User: How does this starting nanobody sit on its target, a bacterial DOPA-dioxygenase-like protein?

Nanobody: QVQLQESGGGLVQPGGSLRLSCAASGFTISDYAMSWVRQAPGEGREWVSGISASGALIDYADSVKGRFTIARDNVKNTLYLLMDSLKSDDTAVYYCAKRKGKAFGYGDNEYASWGQGTQVTVSS

Target: MNKKTDITGFHAHIYFDTVSREAAARIREGLGAKFDVRLGRWHEQRVGPHPKSMYQVAFLPHQFGEVVPWLMVNREGLDILVHPETGDDVKDHTDNSLWLGEKLPLNIEFLQRLKTI

Here is the predicted structure of the unmutated complex.
């Protein structure tokens, strides 16, 4: 297969609930201290395809090998979605996704509706 | 002592341009993420733009994207905001803010230091 799919960036979504909110805050502080990443807003209520509270972290492709291993060992049991940005949001959240911890049920129908031409 | 001093604000007509400067002292500007944040009269603070510590990541609020440019001069230890195509809605006090770490983005309590602000007024 010679077709190139350009990855322009990555998102990580750190999922939490009321009990784990402080763990999510510690992860966020660690990410912000160590890495040149973009920290998204705290989403205490469900937004988009996401089934529970989360915040997004955006980073560049060359940072993948540093950010993701750090999350693997510092996630404190929280579930994390990592996905590329390829221009296909549905595929990036399904076939192209990487889960740390449990795979959560994303609302893929929401993403399919946003993809309408 | 960490200090941030903004300058370059003023009165400008719609469609005009301004360059804001933020001179930093007491820390190395490239060790931390930096942001521009604005506050219009009677409103809360609105994040405008940010740059990561390395300068590799830059972003803008949707309301200013394509019109504003954040820039940094590490030799002069100075952050800039180049504002083009100014609108009346851009009228605000503009603050330079130092983040607590390398990452920029949203987070109300993640700023370590603020400047005094510089007034930008866009009047027709």
């Amino acid at each position: 297969m010679n077709k190139k799919t350009d990855i322009t960036g990555f998102h990580a979504h750190i999922y939490f609930d009321t009990v784990s909110r402080e763990a999510a805050a510690r992860i966020r502080e660690g990410l912000g201290a160590k890495f040149d990443v973009r920290l998204g807003r705290w989403h205490e209520q469900r937004v988009g395809p996401h089934p529970k509270s989360m915040y997004q972290v955006a980073f560049l492709p060359h940072q993948f090998g540093e950010v993701v291993p750090w999350l693997m060992v510092n996630r404190e049991g929280l579930d994390i979605l990592v996905h590329p940005e390829t221009g296909d949001d549905v595929k990036d959240h399904t076939d192209n996704s990487l889960w740390l911890g449990e795979k959560l049920p994303l609302n893929i129908e929401f993403l399919q509706r946003l993809k309408t031409i | 002592q960490v200090q941030l001093q903004e300058s370059g604000g003023g009165l400008v007509q719609p469609g005009g341009s301004l360059r804001l400067s933020c001179a930093a002292s007491g820390f190395t500007i490239s060790d931390y993420a930096m942001s521009w944040v604005r506050q219009a009269p009677g409103e809360g603070r609105e994040w405008v733009s940010g740059i990561s510590a390395s300068g590799a990541l830059i972003d803008y609020a949707d309301s200013v994207k394509g019109r504003f440019t954040i820039a940094r001069d590490n030799v002069k230890n100075t952050l800039y905001l180049l504002m083009d195509s100014l609108k009346s809605d851009d009228t605000a006090v503009y603050y330079c803010a130092k983040r607590k770490g390398k990452a920029f983005g949203y987070g109300d309590n993640e700023y370590a230091s603020w400047g005094q602000g510089t007034q930008v007024t866009v009047s027709s």

Reply: It lies along the target's loop from F35 to W42 and the helix just before it. In CDR2, binder S52, A53 and S54 gather around target D36, L57 rests on target V37 and L60, and D59 pairs with target R38. CDR3 makes backbone hydrogen bonds to target G32, V37 and L39, while its E110 pairs with target R28. These structures and all effects on binding are computed, not measured.

User: How does G101T alter the interaction?

Reply: The predicted interaction is greatly diminished. Binder G101, in CDR3, only grazes target G32, yet with threonine the nanobody cannot be placed reliably. The loop may need glycine's small size or backbone freedom. The start remains the working design.

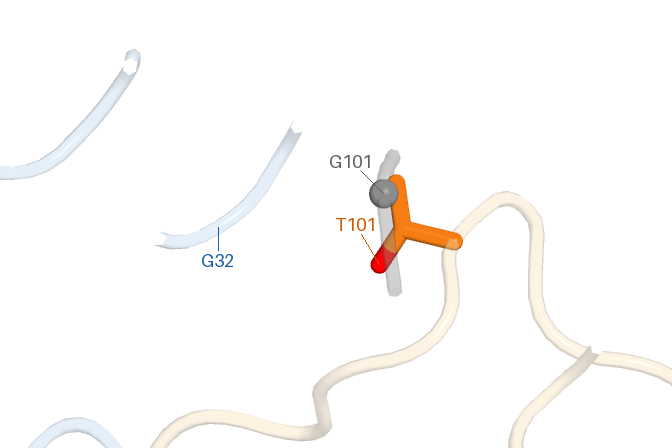
G101T beside target G32, with the old side chain gray, the new one orange and target residues blue. In every panel, a dashed line is a polar contact in that particular model; some don't hold up in repeat predictions, and the text doesn't count them.

User: Quick check on A103S: gain, loss or wash?

Reply: A predicted loss. Binder A103 nestles against target G32, V37 and L39 and shares a backbone hydrogen bond with G32. Serine leaves the pose uncertain, perhaps because its hydroxyl is poorly satisfied among those nonpolar neighbors.

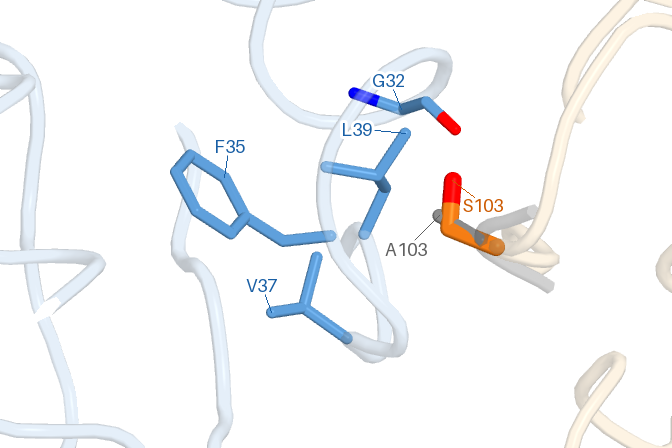
A103S among target G32, F35, V37 and L39.

User: Do A103K, Y106F and E110D together leave binding intact?

Reply: No, they severely impair predicted binding, and no dependable pose emerges. Lysine puts a long, charged chain in alanine's nonpolar spot. Binder Y106, which lies against target R41, loses its hydroxyl, and the acid reaching target R28 gets shorter. This step cannot separate their effects.

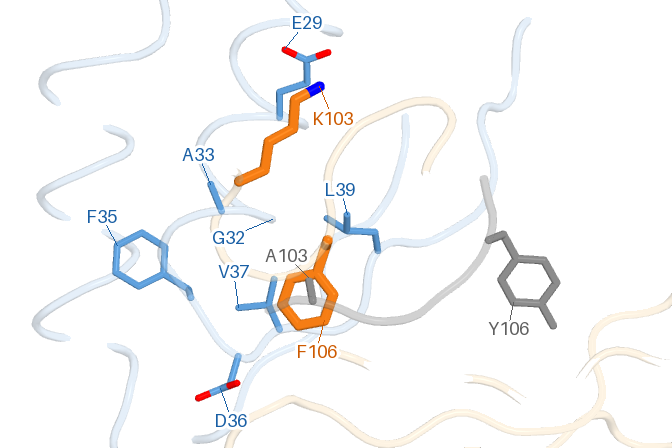
Y106F and A103K laid onto the earlier pose, with target residues including G32, V37 and L39.

User: Is the A103F variant going to bind worse?

Reply: Yes, far worse in the prediction, with no settled placement. Phenylalanine is nonpolar like alanine, but much larger. Taken with serine's result, this suggests that the space by target G32, V37 and L39 suits something both small and nonpolar.

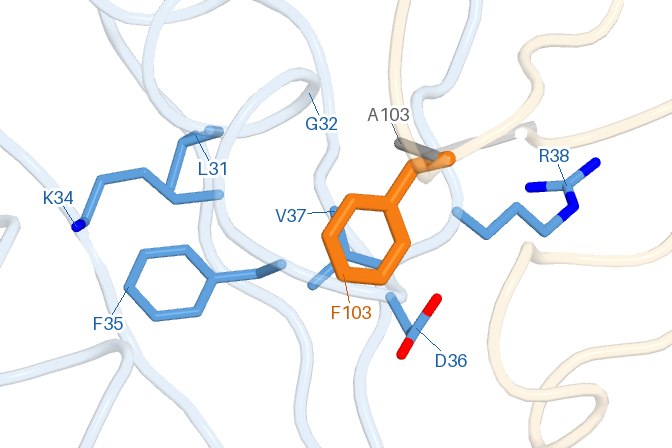
A103F laid onto the earlier pose, near target G32, F35 and V37.

User: Say whether combining A56M, F104E and Y106N hurts or helps.

Reply: It hurts predicted binding badly. Binder A56 only brushes target L60, while F104 and Y106 lean on target R38 and R41. Aromatic rings offer arginine a broad surface, so losing both could explain why the variant has no reliable pose, though methionine's bulk may contribute.

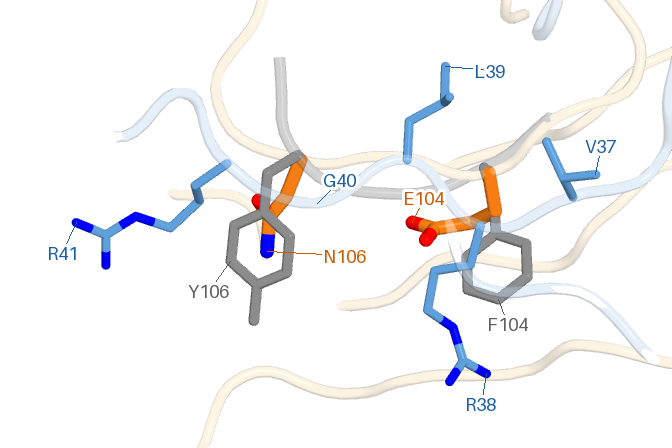
F104E and Y106N along target V37 through R41.

User: What does F104Y do to the interaction?

Reply: It is predicted to diminish it. Binder F104 rests against target R38, with backbone hydrogen bonds to target V37 and L39. Tyrosine adds only a hydroxyl, yet the placement becomes doubtful. The contacts do not explain why.

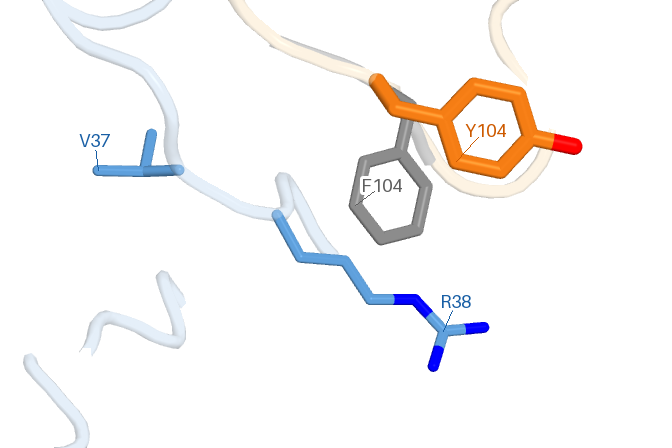
F104Y beside target V37 and R38.

User: D59N, K102G and E110L: gain, loss or wash?

Reply: A large predicted loss, without a trustworthy pose. The binder gives up the negative charges that pair with target R38 and R28, along with the K102 side chain lying against target D36. Any of these could matter.

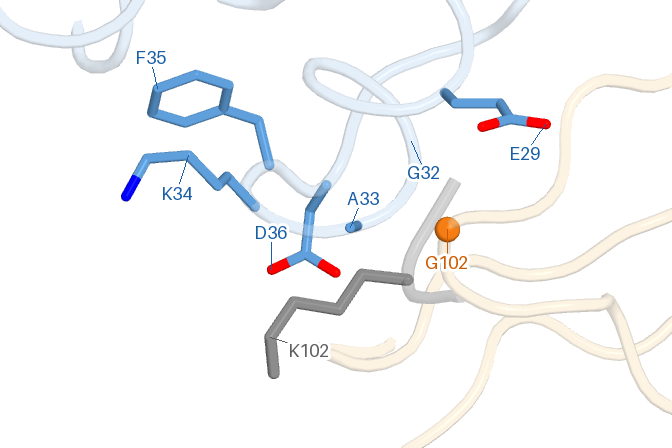
K102G laid onto the earlier pose, near target E29 and G32 through D36.

User: Does binding survive S52N, S54K and E110T intact?

Reply: No, predicted binding is impaired, and the new contacts are uncertain. Binder S52 touches target D36 and S54 hydrogen-bonds to it. Larger residues may fit poorly there, even a lysine of complementary charge, but threonine also removes the salt bridge to target R28.

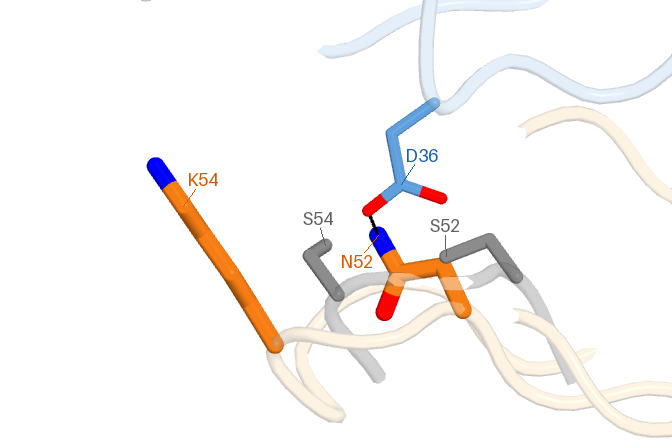
S54K and S52N around target D36.

User: Will K102G alone bind worse?

Reply: Yes, it is expected to bind far worse. Binder K102 touches target D36 and hydrogen-bonds through its backbone to target G32. Glycine could make that bond too, but no clear pose results, possibly because the loop becomes too flexible. The working design is still the start.

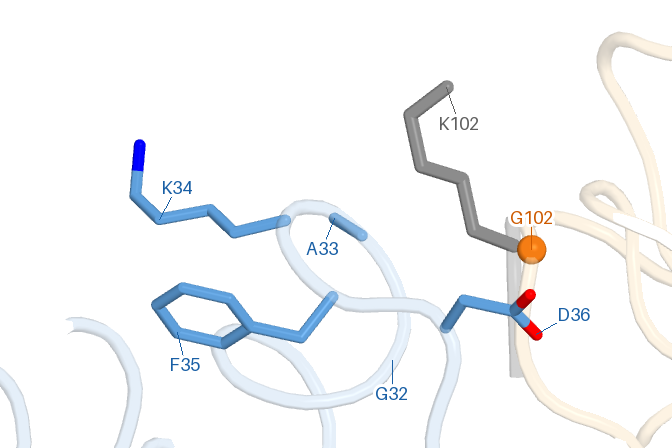
K102G beside target G32 through D36.

User: Does G107Y hurt or help?

Reply: It helps predicted binding. Binder G107, in CDR3, scarcely reaches target R28, whereas tyrosine lies against target R41 and W42 and hydrogen-bonds to the W42 backbone. The ring probably helps by covering more of the target loop.

Elsewhere, binder S52 trades simple contact with target D36 for a hydrogen bond, L57 picks up target R38, and F104 loses its backbone bonds to target V37 and L39. G107Y joins the working design.

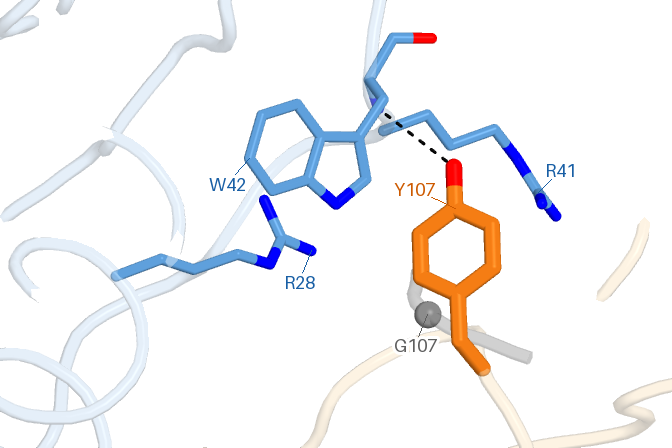
G107Y with target R28, R41 and W42.

User: How do R99G, K102L and F104W alter the interaction?

Reply: The predicted interaction is enhanced. Glycine removes a salt bridge that binder R99 makes with target E29 in the working design. Binder L102 keeps the backbone bond to target G32 and contact with K34 and F35, but lets go of D36. Binder W104 just skims target L39, where phenylalanine skimmed R38 too.

These contacts do not readily explain the gain. Leucine may suit the neighborhood of target K34 better than another positive charge does, but no swap is isolated. All three carry forward.

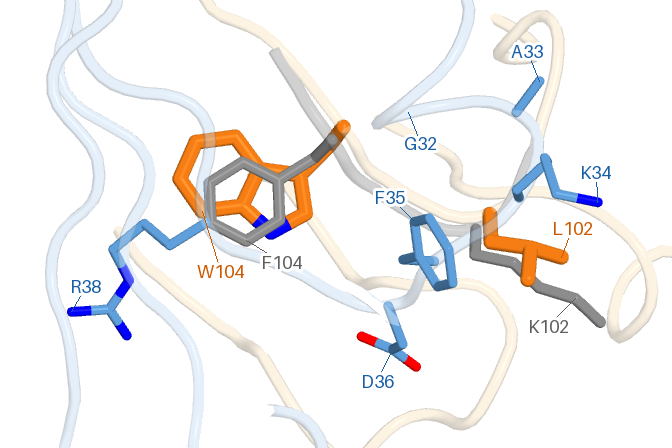
K102L and F104W with target G32 through D36 and R38.

User: Is S52D with L102K and E110R a gain, loss or wash?

Reply: A heavy predicted loss, leaving no credible pose. Binder S52 hydrogen-bonds to target D36 and E110 pairs with target R28, so the swaps would set like charges together at both sites. Repulsion is plausible, although restoring lysine beside target K34 could also play a part.

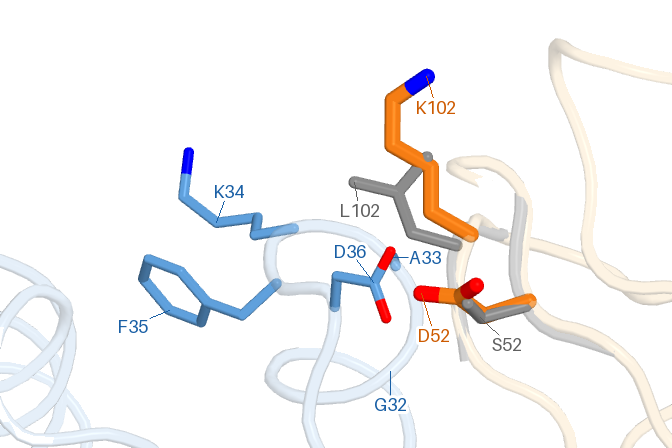
L102K and S52D laid onto the earlier pose, beside target G32 through D36.

User: Do L57K, Y106L and Y107K leave binding intact?

Reply: No, modelled binding falls sharply. Binder L57 covers target V37 and R38, Y106 covers target G40 and R41, and Y107 covers target R41 and W42. The variant cannot be positioned with confidence, perhaps because it sheds both rings and brings lysines toward arginines.

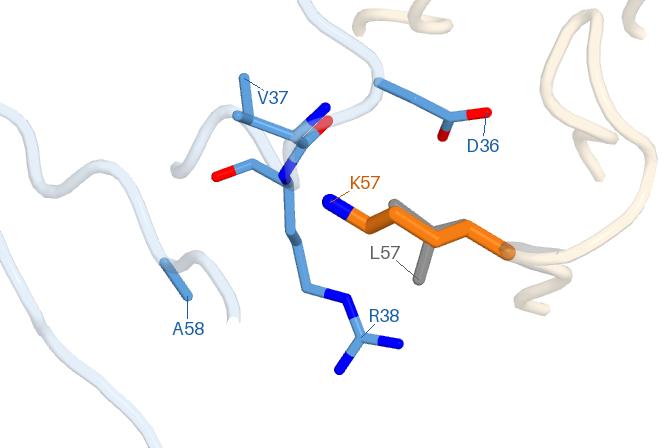
L57K laid onto the earlier pose, near target D36, V37, R38 and A58.

User: Is the L57W variant going to bind worse?

Reply: No, far better by prediction. Where this CDR2 leucine touches target V37 and R38, tryptophan also spreads over target D36, A58, F59 and L60 and hydrogen-bonds to the D36 backbone. Binder A53 regains its backbone bond to D36 as well. The broad indole, with its NH donor, seems well suited to spanning the target's loop and adjacent strand. L57W enters the working design.

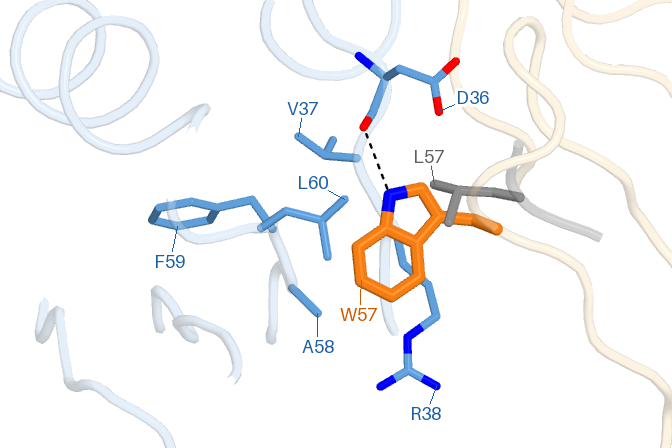
L57W with target D36 through R38 and A58 through L60.

User: Say whether E110D hurts or helps.

Reply: Neither, as predicted binding is about the same. The shorter acid still pairs with target R28, although binder D59 loses its salt bridge to target R38. Either acid appears to serve here, and the working design keeps E110.

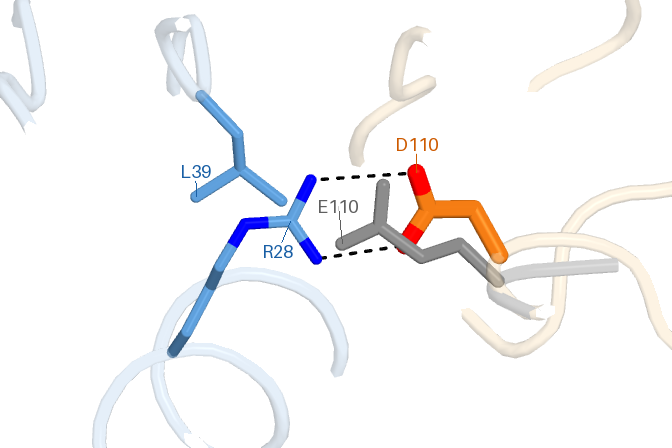
E110D with target R28 and L39.

User: How does Y106E change the interaction?

Reply: The predicted interaction is diminished. Binder Y106 lies across target G40 and R41. Glutamate still touches R41 and adds a salt bridge to it, but loses G40. The charge pair apparently does not repay the loss of the ring's surface, so Y106 stays.

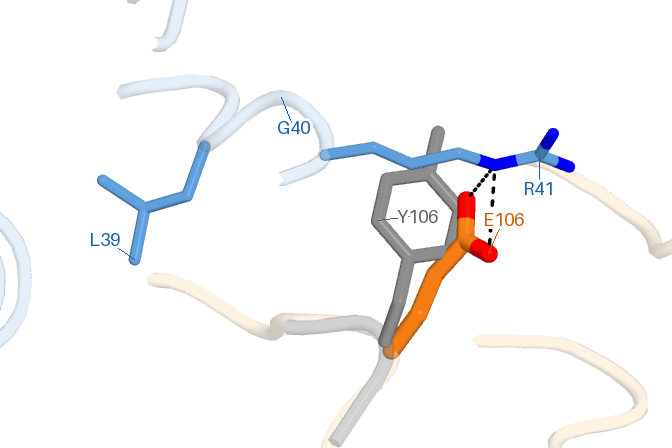
Y106E beside target L39, G40 and R41.

User: And Y106W: gain, loss or wash?

Reply: A predicted wash. Tryptophan preserves contact with target G40 and R41 and adds a hydrogen bond to the target's L39 backbone, without clear benefit. Aromatic coverage may be what counts, and tyrosine already supplies it. The working design is unchanged.

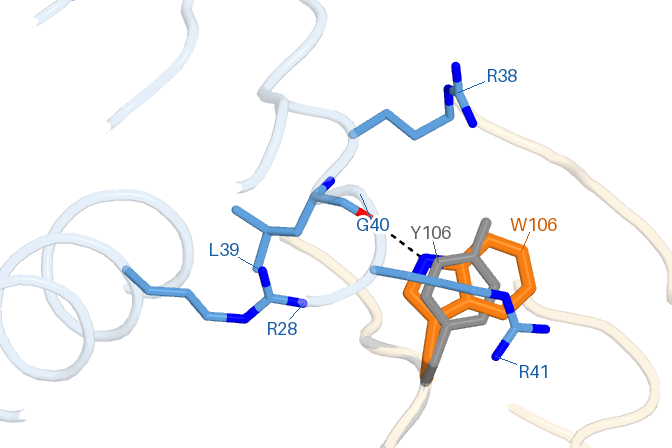
Y106W with target R28 and R38 through R41.

User: Which design comes out best, and what does this target want from a binder?

Reply: The best carries L57W, R99G, K102L, F104W and G107Y. It is predicted to bind far better than the start, with a confidently modelled interface.

Its sequence: QVQLQESGGGLVQPGGSLRLSCAASGFTISDYAMSWVRQAPGEGREWVSGISASGAWIDYADSVKGRFTIARDNVKNTLYLLMDSLKSDDTAVYYCAKGKGLAWGYYDNEYASWGQGTQVTVSS

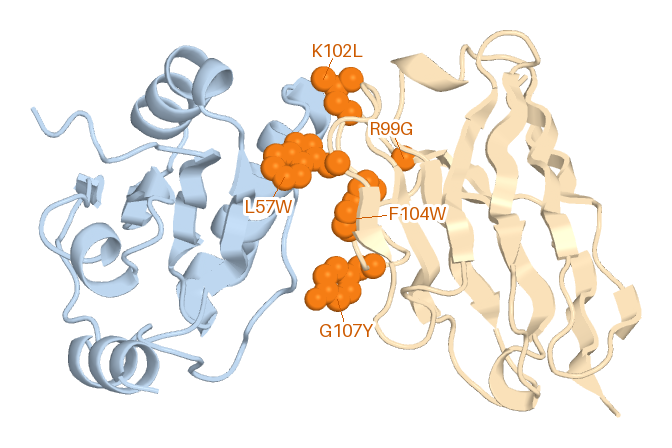
The whole final complex, with the target pale blue, the binder pale orange and side chains that differ from the start as orange spheres.

The predictions favor aromatic rings at both ends of the target loop: tryptophan at binder 57, spanning target D36 to R38 and the neighboring strand, and tyrosine at binder 107, against target R41 and W42. Binder 106 does about equally well with tyrosine or tryptophan over target G40 and R41.

Near target G32, they favor binder G101, a small nonpolar A103, and a side chain at 102. Binder L102, G99 and W104 are supported only as a group. The favored design also keeps serines at binder 52 and 54 for target D36, and an acid at 110 for target R28, though the case against removing these rests on combined swaps.

They argue against threonine at binder 101, glycine at 102, polarity or bulk at 103, tyrosine at 104 and glutamate at 106. More tentatively, they disfavor an acid facing target D36 and positive charges facing the target's arginines.